Substitutions in a minibinder against SmtB

The target is the bacterial transcriptional repressor SmtB.

Target sequence: MRDESKIIDAEAVHTARQSLPSEYSFAALELFYKVFADTTRIKILFALKEVELCVYDICAALSLKQSTVSQQLRFLRQTCIVKSRQEGKNVYYSLDDNHITSILLMGLEHINEKR

Starting binder sequence: QSYEDLIEEAREILREVRPDDEEGRQIARTAKLAIAILELAADDDSDFKVDLPTVRKIITELAKRHRRAKRRQ

Computed backbone of the complex, before any changes:
Amino acid sequence: MRDESKIIDAEAVHTARQSLPSEYSFAALELFYKVFADTTRIKILFALKEVELCVYDICAALSLKQSTVSQQLRFLRQTCIVKSRQEGKNVYYSLDDNHITSILLMGLEHINEKR
Amino acid sequence: QSYEDLIEEAREILREVRPDDEEGRQIARTAKLAIAILELAADDDSDFKVDLPTVRKIITELAKRHRRAKRRQ
């Protein structure tokens, strides 16, 4: 039995409950958002949103140390947020898909619209 | 329960899952996410924090889903 000790709008509560994902989905989404909850990772992702870059060029674009960038790229690749390919002597990184780009841009748009 | 124990549980699921349907692919993707998060949190040089009960809930559900998928085969 659910706790219904105080409900103001029963129809709205019913509608909200019908749209909830599972408890599993809530937990997985929390972890997913943690991937984005870091300034350095956000900078790297924005550098990659329109181009492929190797580690050296990411470092140059962001003025970051190679050890920092390499560590974050390893994490981002392991979580399937970025992908990599080898071309010649260098490994190039890019965003895994368009969903990642959309998350970055929608967040920035929201922040800029509301001051 | 340690970070290492949780990582190994998720790795076992990842090794056994067949990513040839949507259920299997989702299990694999979520297991990879959990492993990466736990490895970062366990790194002594990292200040990354994770709520272990949250990760435990995910791994428990992945194991449950994986067991059901195996029984159907």

All structures and binding outcomes here are predictions from modelled complexes of target and binder, not measurements.

The first step, V50K in a binder loop, is predicted to be neutral. V50 only grazes the target's L31, so there is little contact to lose. The lysine variant cannot be placed reliably, and the starting design remains the baseline, the best design so far.

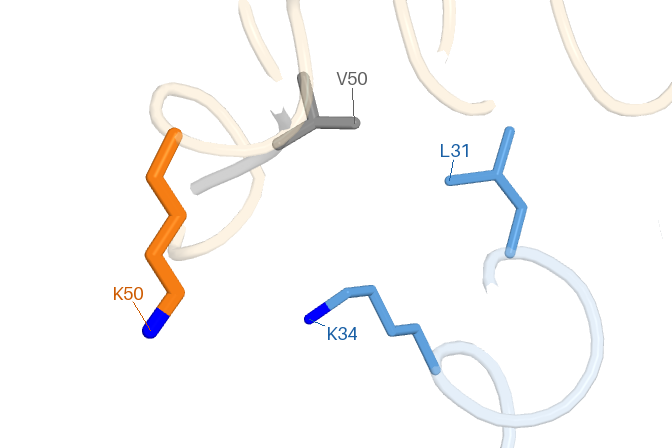
V50K near target L31 and K34, with the old side chain in gray, the new one in orange and target residues in blue. Only one of the repeated predictions is pictured each time, with dashes for its possible hydrogen bonds; the text counts only contacts that most of the models share.

R65F, in the binder's third helix, leaves predicted affinity about the same. R65 lies against the target's Y24. Phenylalanine could in principle pair with that ring, but its pose is uncertain, and arginine stays.

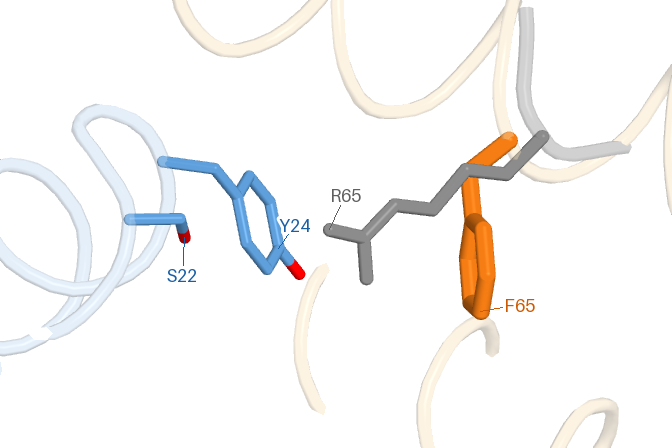
R65F overlaid on the earlier design's pose, with target S22 and Y24.

With the loop substitution K49R, the modelled interaction is essentially unchanged. K49 just brushes the target's K34, and arginine keeps the same charge. The variant has no dependable pose and is not kept.

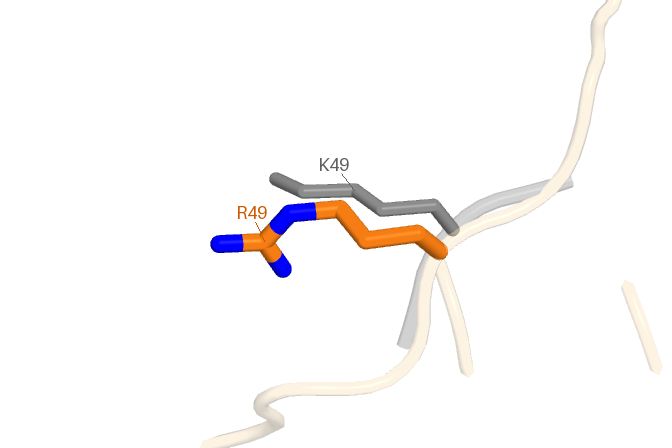
K49R, with no target residue close enough to draw.

T30M, in the second helix, is predicted to bind more tightly. Threonine packs against the target's Y24 and hydrogen bonds to it, whereas methionine contacts the target's A28. Elsewhere, binder I58 gains packing on Y24 and binder K57 forms a salt bridge with target E23. The longer, nonpolar side chain and these new contacts seem to outweigh the lost hydrogen bond. T30M enters the baseline.

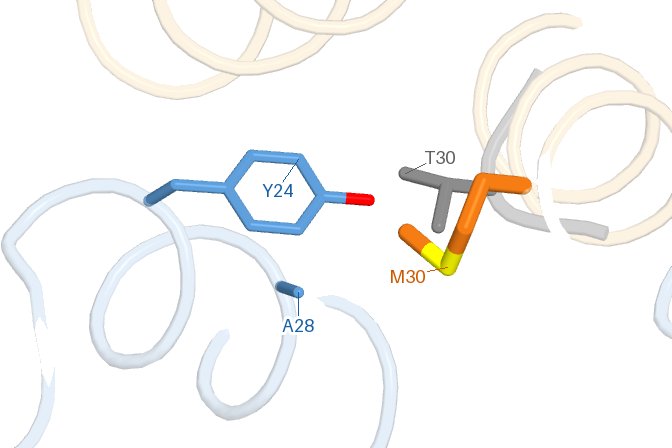
T30M beside target Y24 and A28.

D44P is predicted to be neutral. Neither residue makes a lasting target contact from this loop. The salt bridge from binder K57 to target E23 disappears at no evident cost, suggesting that it contributes little. D44 is retained.

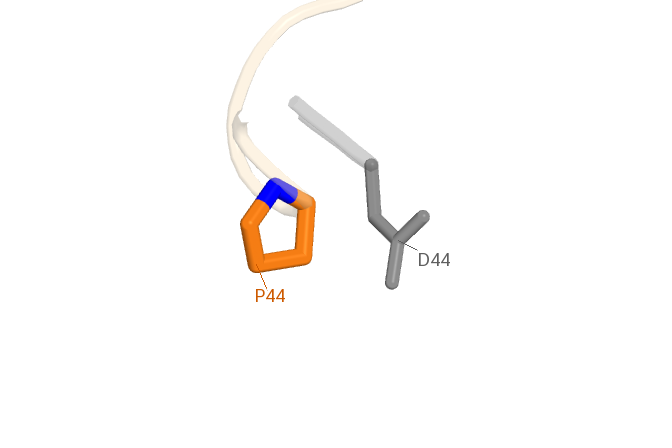
D44P, with no target residue within drawing range.

For T54R, in the third helix, predicted affinity is lower. T54 packs against the target's A27 and E30 and hydrogen bonds to E30. Arginine might seem a natural partner for that glutamate, but the model cannot settle on a pose. Losing threonine's compact fit is one possible cause, and the baseline keeps T54.

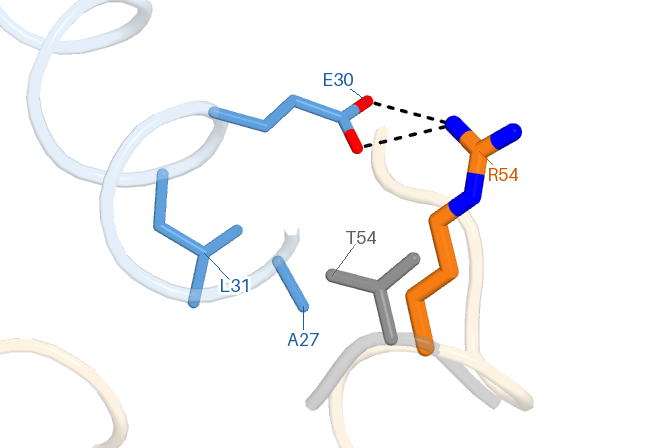
T54R with target A27, E30 and L31.

K49R, now tried alongside M30, again makes no appreciable difference to predicted affinity. Here both lysine and arginine make a backbone hydrogen bond to the target's K34. Such a bond need not depend on the side chain, which may explain the tolerance. Lysine stays.

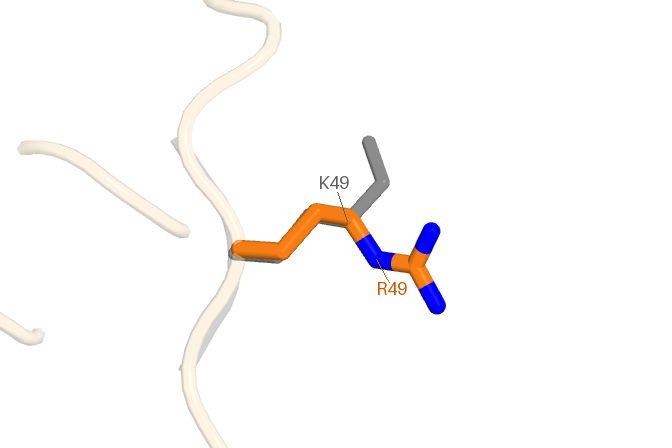
K49R in the design carrying M30, with no target residue near enough to show.

The E39P variant is expected to be a weaker binder. E39, in the second helix, makes only glancing contact with the target's Q78, and the variant's pose is unreliable. Proline lacks the amide hydrogen needed for helical hydrogen bonding, so the cost plausibly comes from disturbing a helix that bears much of the interface. It is dropped.

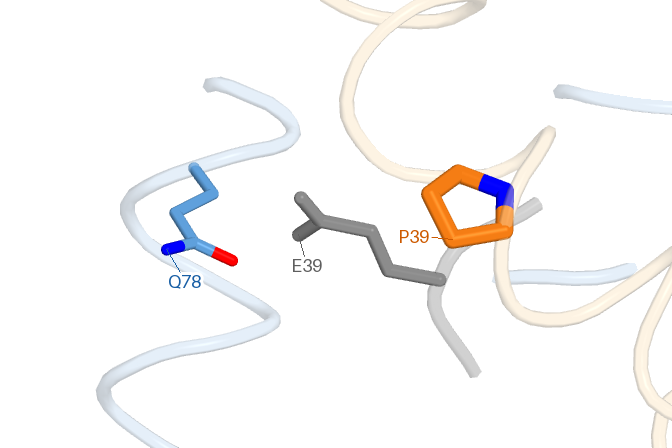
E39P near target Q78.

R29Q, also in the second helix, is predicted to be deleterious. R29 rests against C80 in a target loop. Glutamine is shorter and uncharged, so either reach or charge could matter, but without a trustworthy pose the two cannot be separated. The baseline retains R29.

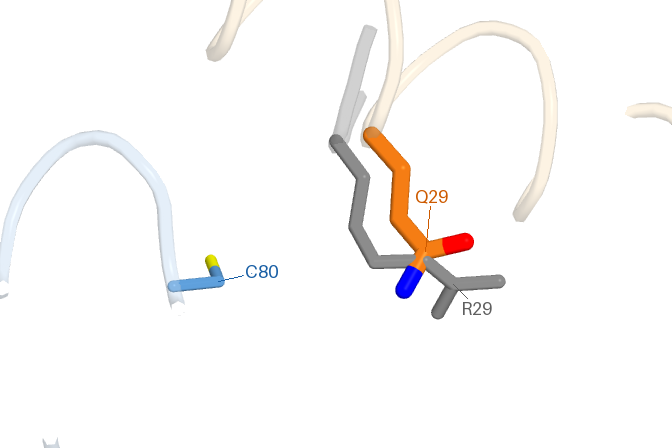
R29Q beside target C80.

The modelled interaction gets stronger with L40M. Both residues pack from the second helix onto the target's F75, so the contacts alone do not explain the gain. Unbranched, flexible methionine may fit the aromatic ring more comfortably than leucine does. L40M is carried forward.

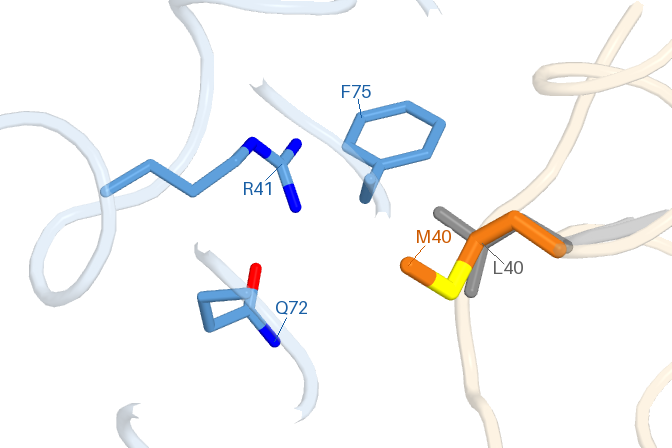
L40M with target R41, Q72 and F75.

I37A, one helical turn away, is predicted to be beneficial. Isoleucine touches the target's L31 and F75, while alanine touches only L31. In exchange, binder K32 gains packing on target C80, and binder L33 on target F32. Removing bulk may let the second helix seat better along its length. I37A joins T30M and L40M in the baseline.

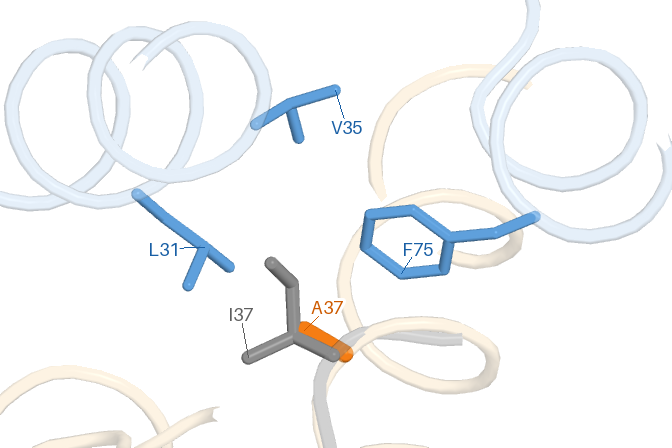
I37A among target L31, V35 and F75.

A37M, at the same position, is predicted to bind far more weakly. Methionine reaches the target's K34 and F75 as well as L31, and binder T54 also picks up L31. However, the K32 contact with target C80 and the L33 contact with target F32 both vanish. Isoleucine and methionine each lack the contacts that alanine allows, suggesting that a large residue here props the helix away from the target. A side chain can touch more and still serve the whole interface less well. A37 stays.

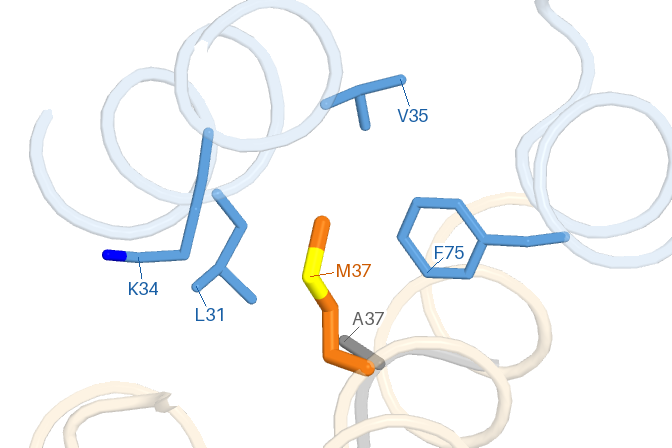
A37M with target L31, K34, V35 and F75.

Tried on the baseline containing M40 and A37, T54R is predicted to be neutral. Threonine packs on the target's A27 and hydrogen bonds to E30, while arginine packs on both and forms a salt bridge with E30. One polar contact seems to replace the other without net gain, and T54 remains. Since this substitution lowered predicted affinity earlier, its effect appears to depend on the surrounding design.

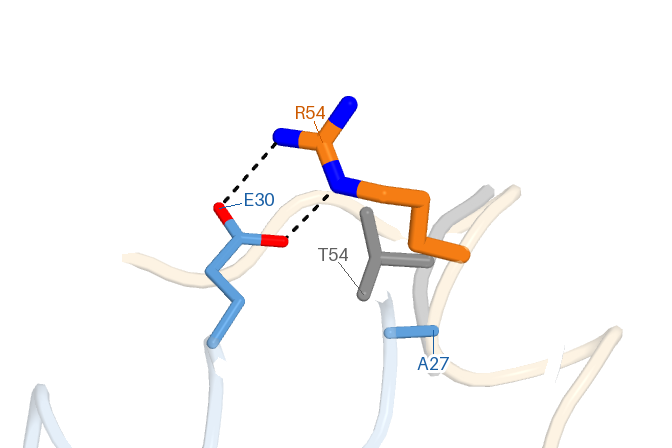
T54R in the design carrying M40 and A37, with target A27 and E30.

Predicted affinity is higher with K57I, in the third helix. By this step, lysine only skims the target's E23 and A27. Isoleucine packs against A27, although binder V55 loses its contact with target L31. A nonpolar side chain probably covers alanine's methyl group better than a mobile, charged one. K57I is added to the baseline.

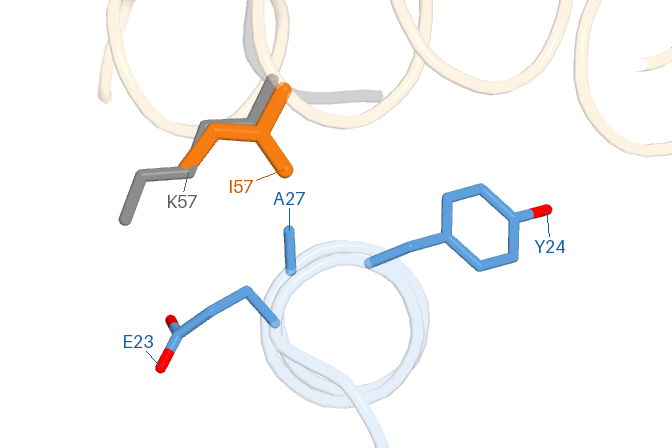
K57I near target E23, Y24 and A27.

A36G, in the second helix, leaves the modelled interaction about as strong as before. Alanine packs on the target's F75 and Q78, whereas glycine makes only faint contact with those two and T79. Binder V55 regains target L31, which may offset the missing methyl group. Alanine is kept.

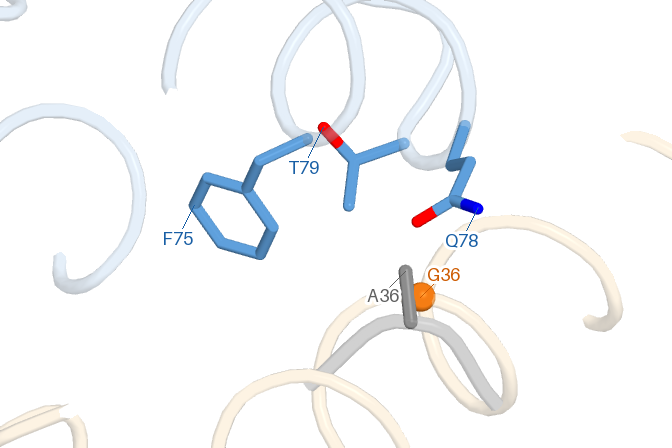
A36G facing target F75, Q78 and T79.

Q1P has no notable effect on predicted affinity. Neither residue holds a contact with the target from the binder's N-terminus, and the baseline is unchanged.

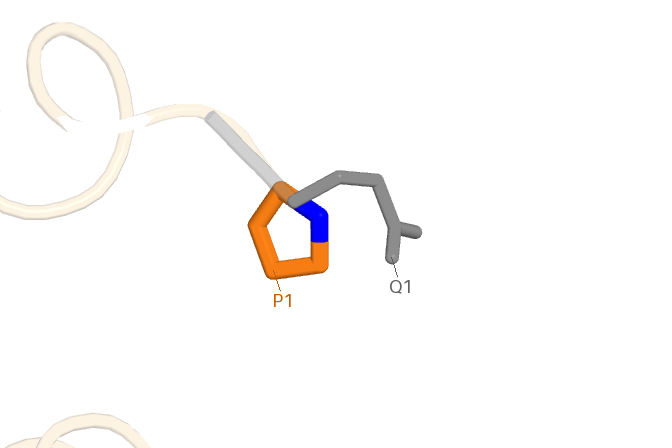
Q1P, with no target residue close enough to appear.

With A36V, the modelled interaction gets much weaker. Valine adds the target's T79 to the F75 and Q78 that alanine contacts, but three binder contacts are lost: K32 with target C80, L33 with target F32, and F48 with target F75. The first two also disappeared with A37M. As glycine is tolerated, the likely problem is that branched valine is too bulky for this spot. It is not kept.

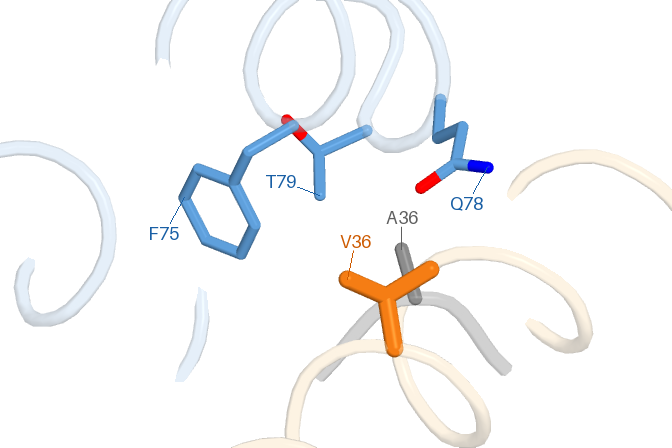
A36V against target F75, Q78 and T79.

The best design overall carries T30M/I37A/L40M/K57I. It has a confidently modelled interface and is expected to be a much stronger binder than the starting design.

Final binder sequence: QSYEDLIEEAREILREVRPDDEEGRQIARMAKLAIAALEMAADDDSDFKVDLPTVRIIITELAKRHRRAKRRQ

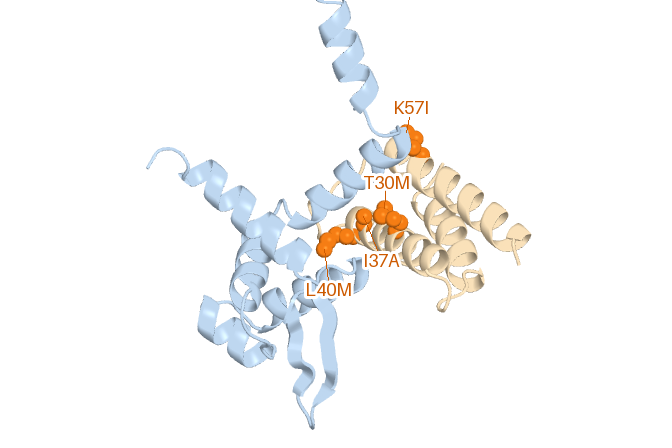
The whole final complex, with the target in pale blue, the binder in pale orange and side chains that differ from the start as orange spheres.

For SmtB, the predictions favor mostly nonpolar packing from the binder's second and third helices. In the second, M30 meets target A28, L33 covers target L31, F32 and T79, and M40 lies on target F75, helped by the binder's loop residue F48. Methionine is preferred to threonine at 30 and to leucine at 40. Between them, positions 36 and 37 are best kept small, with alanine at both, though glycine is tolerated at 36. Binder R29 and K32 contact target C80, and R29, which also forms a salt bridge with target D96, is favored over glutamine.

In the third helix, the predictions favor isoleucine over lysine at 57, against target A27. Binder I58 spans target Y24, A27, A28 and L31, while binder E61, L62 and R65 also pack on Y24, although these positions are largely untested. Threonine at 54 supplies a hydrogen bond to target E30, and an arginine salt bridge offers no predicted advantage. The substitutions tried at the binder's N-terminus and in its loop make little difference. The main things to avoid, according to the models, are proline at 39 within the second helix and, above all, extra bulk at 36 or 37, which adds local contacts at the expense of packing elsewhere.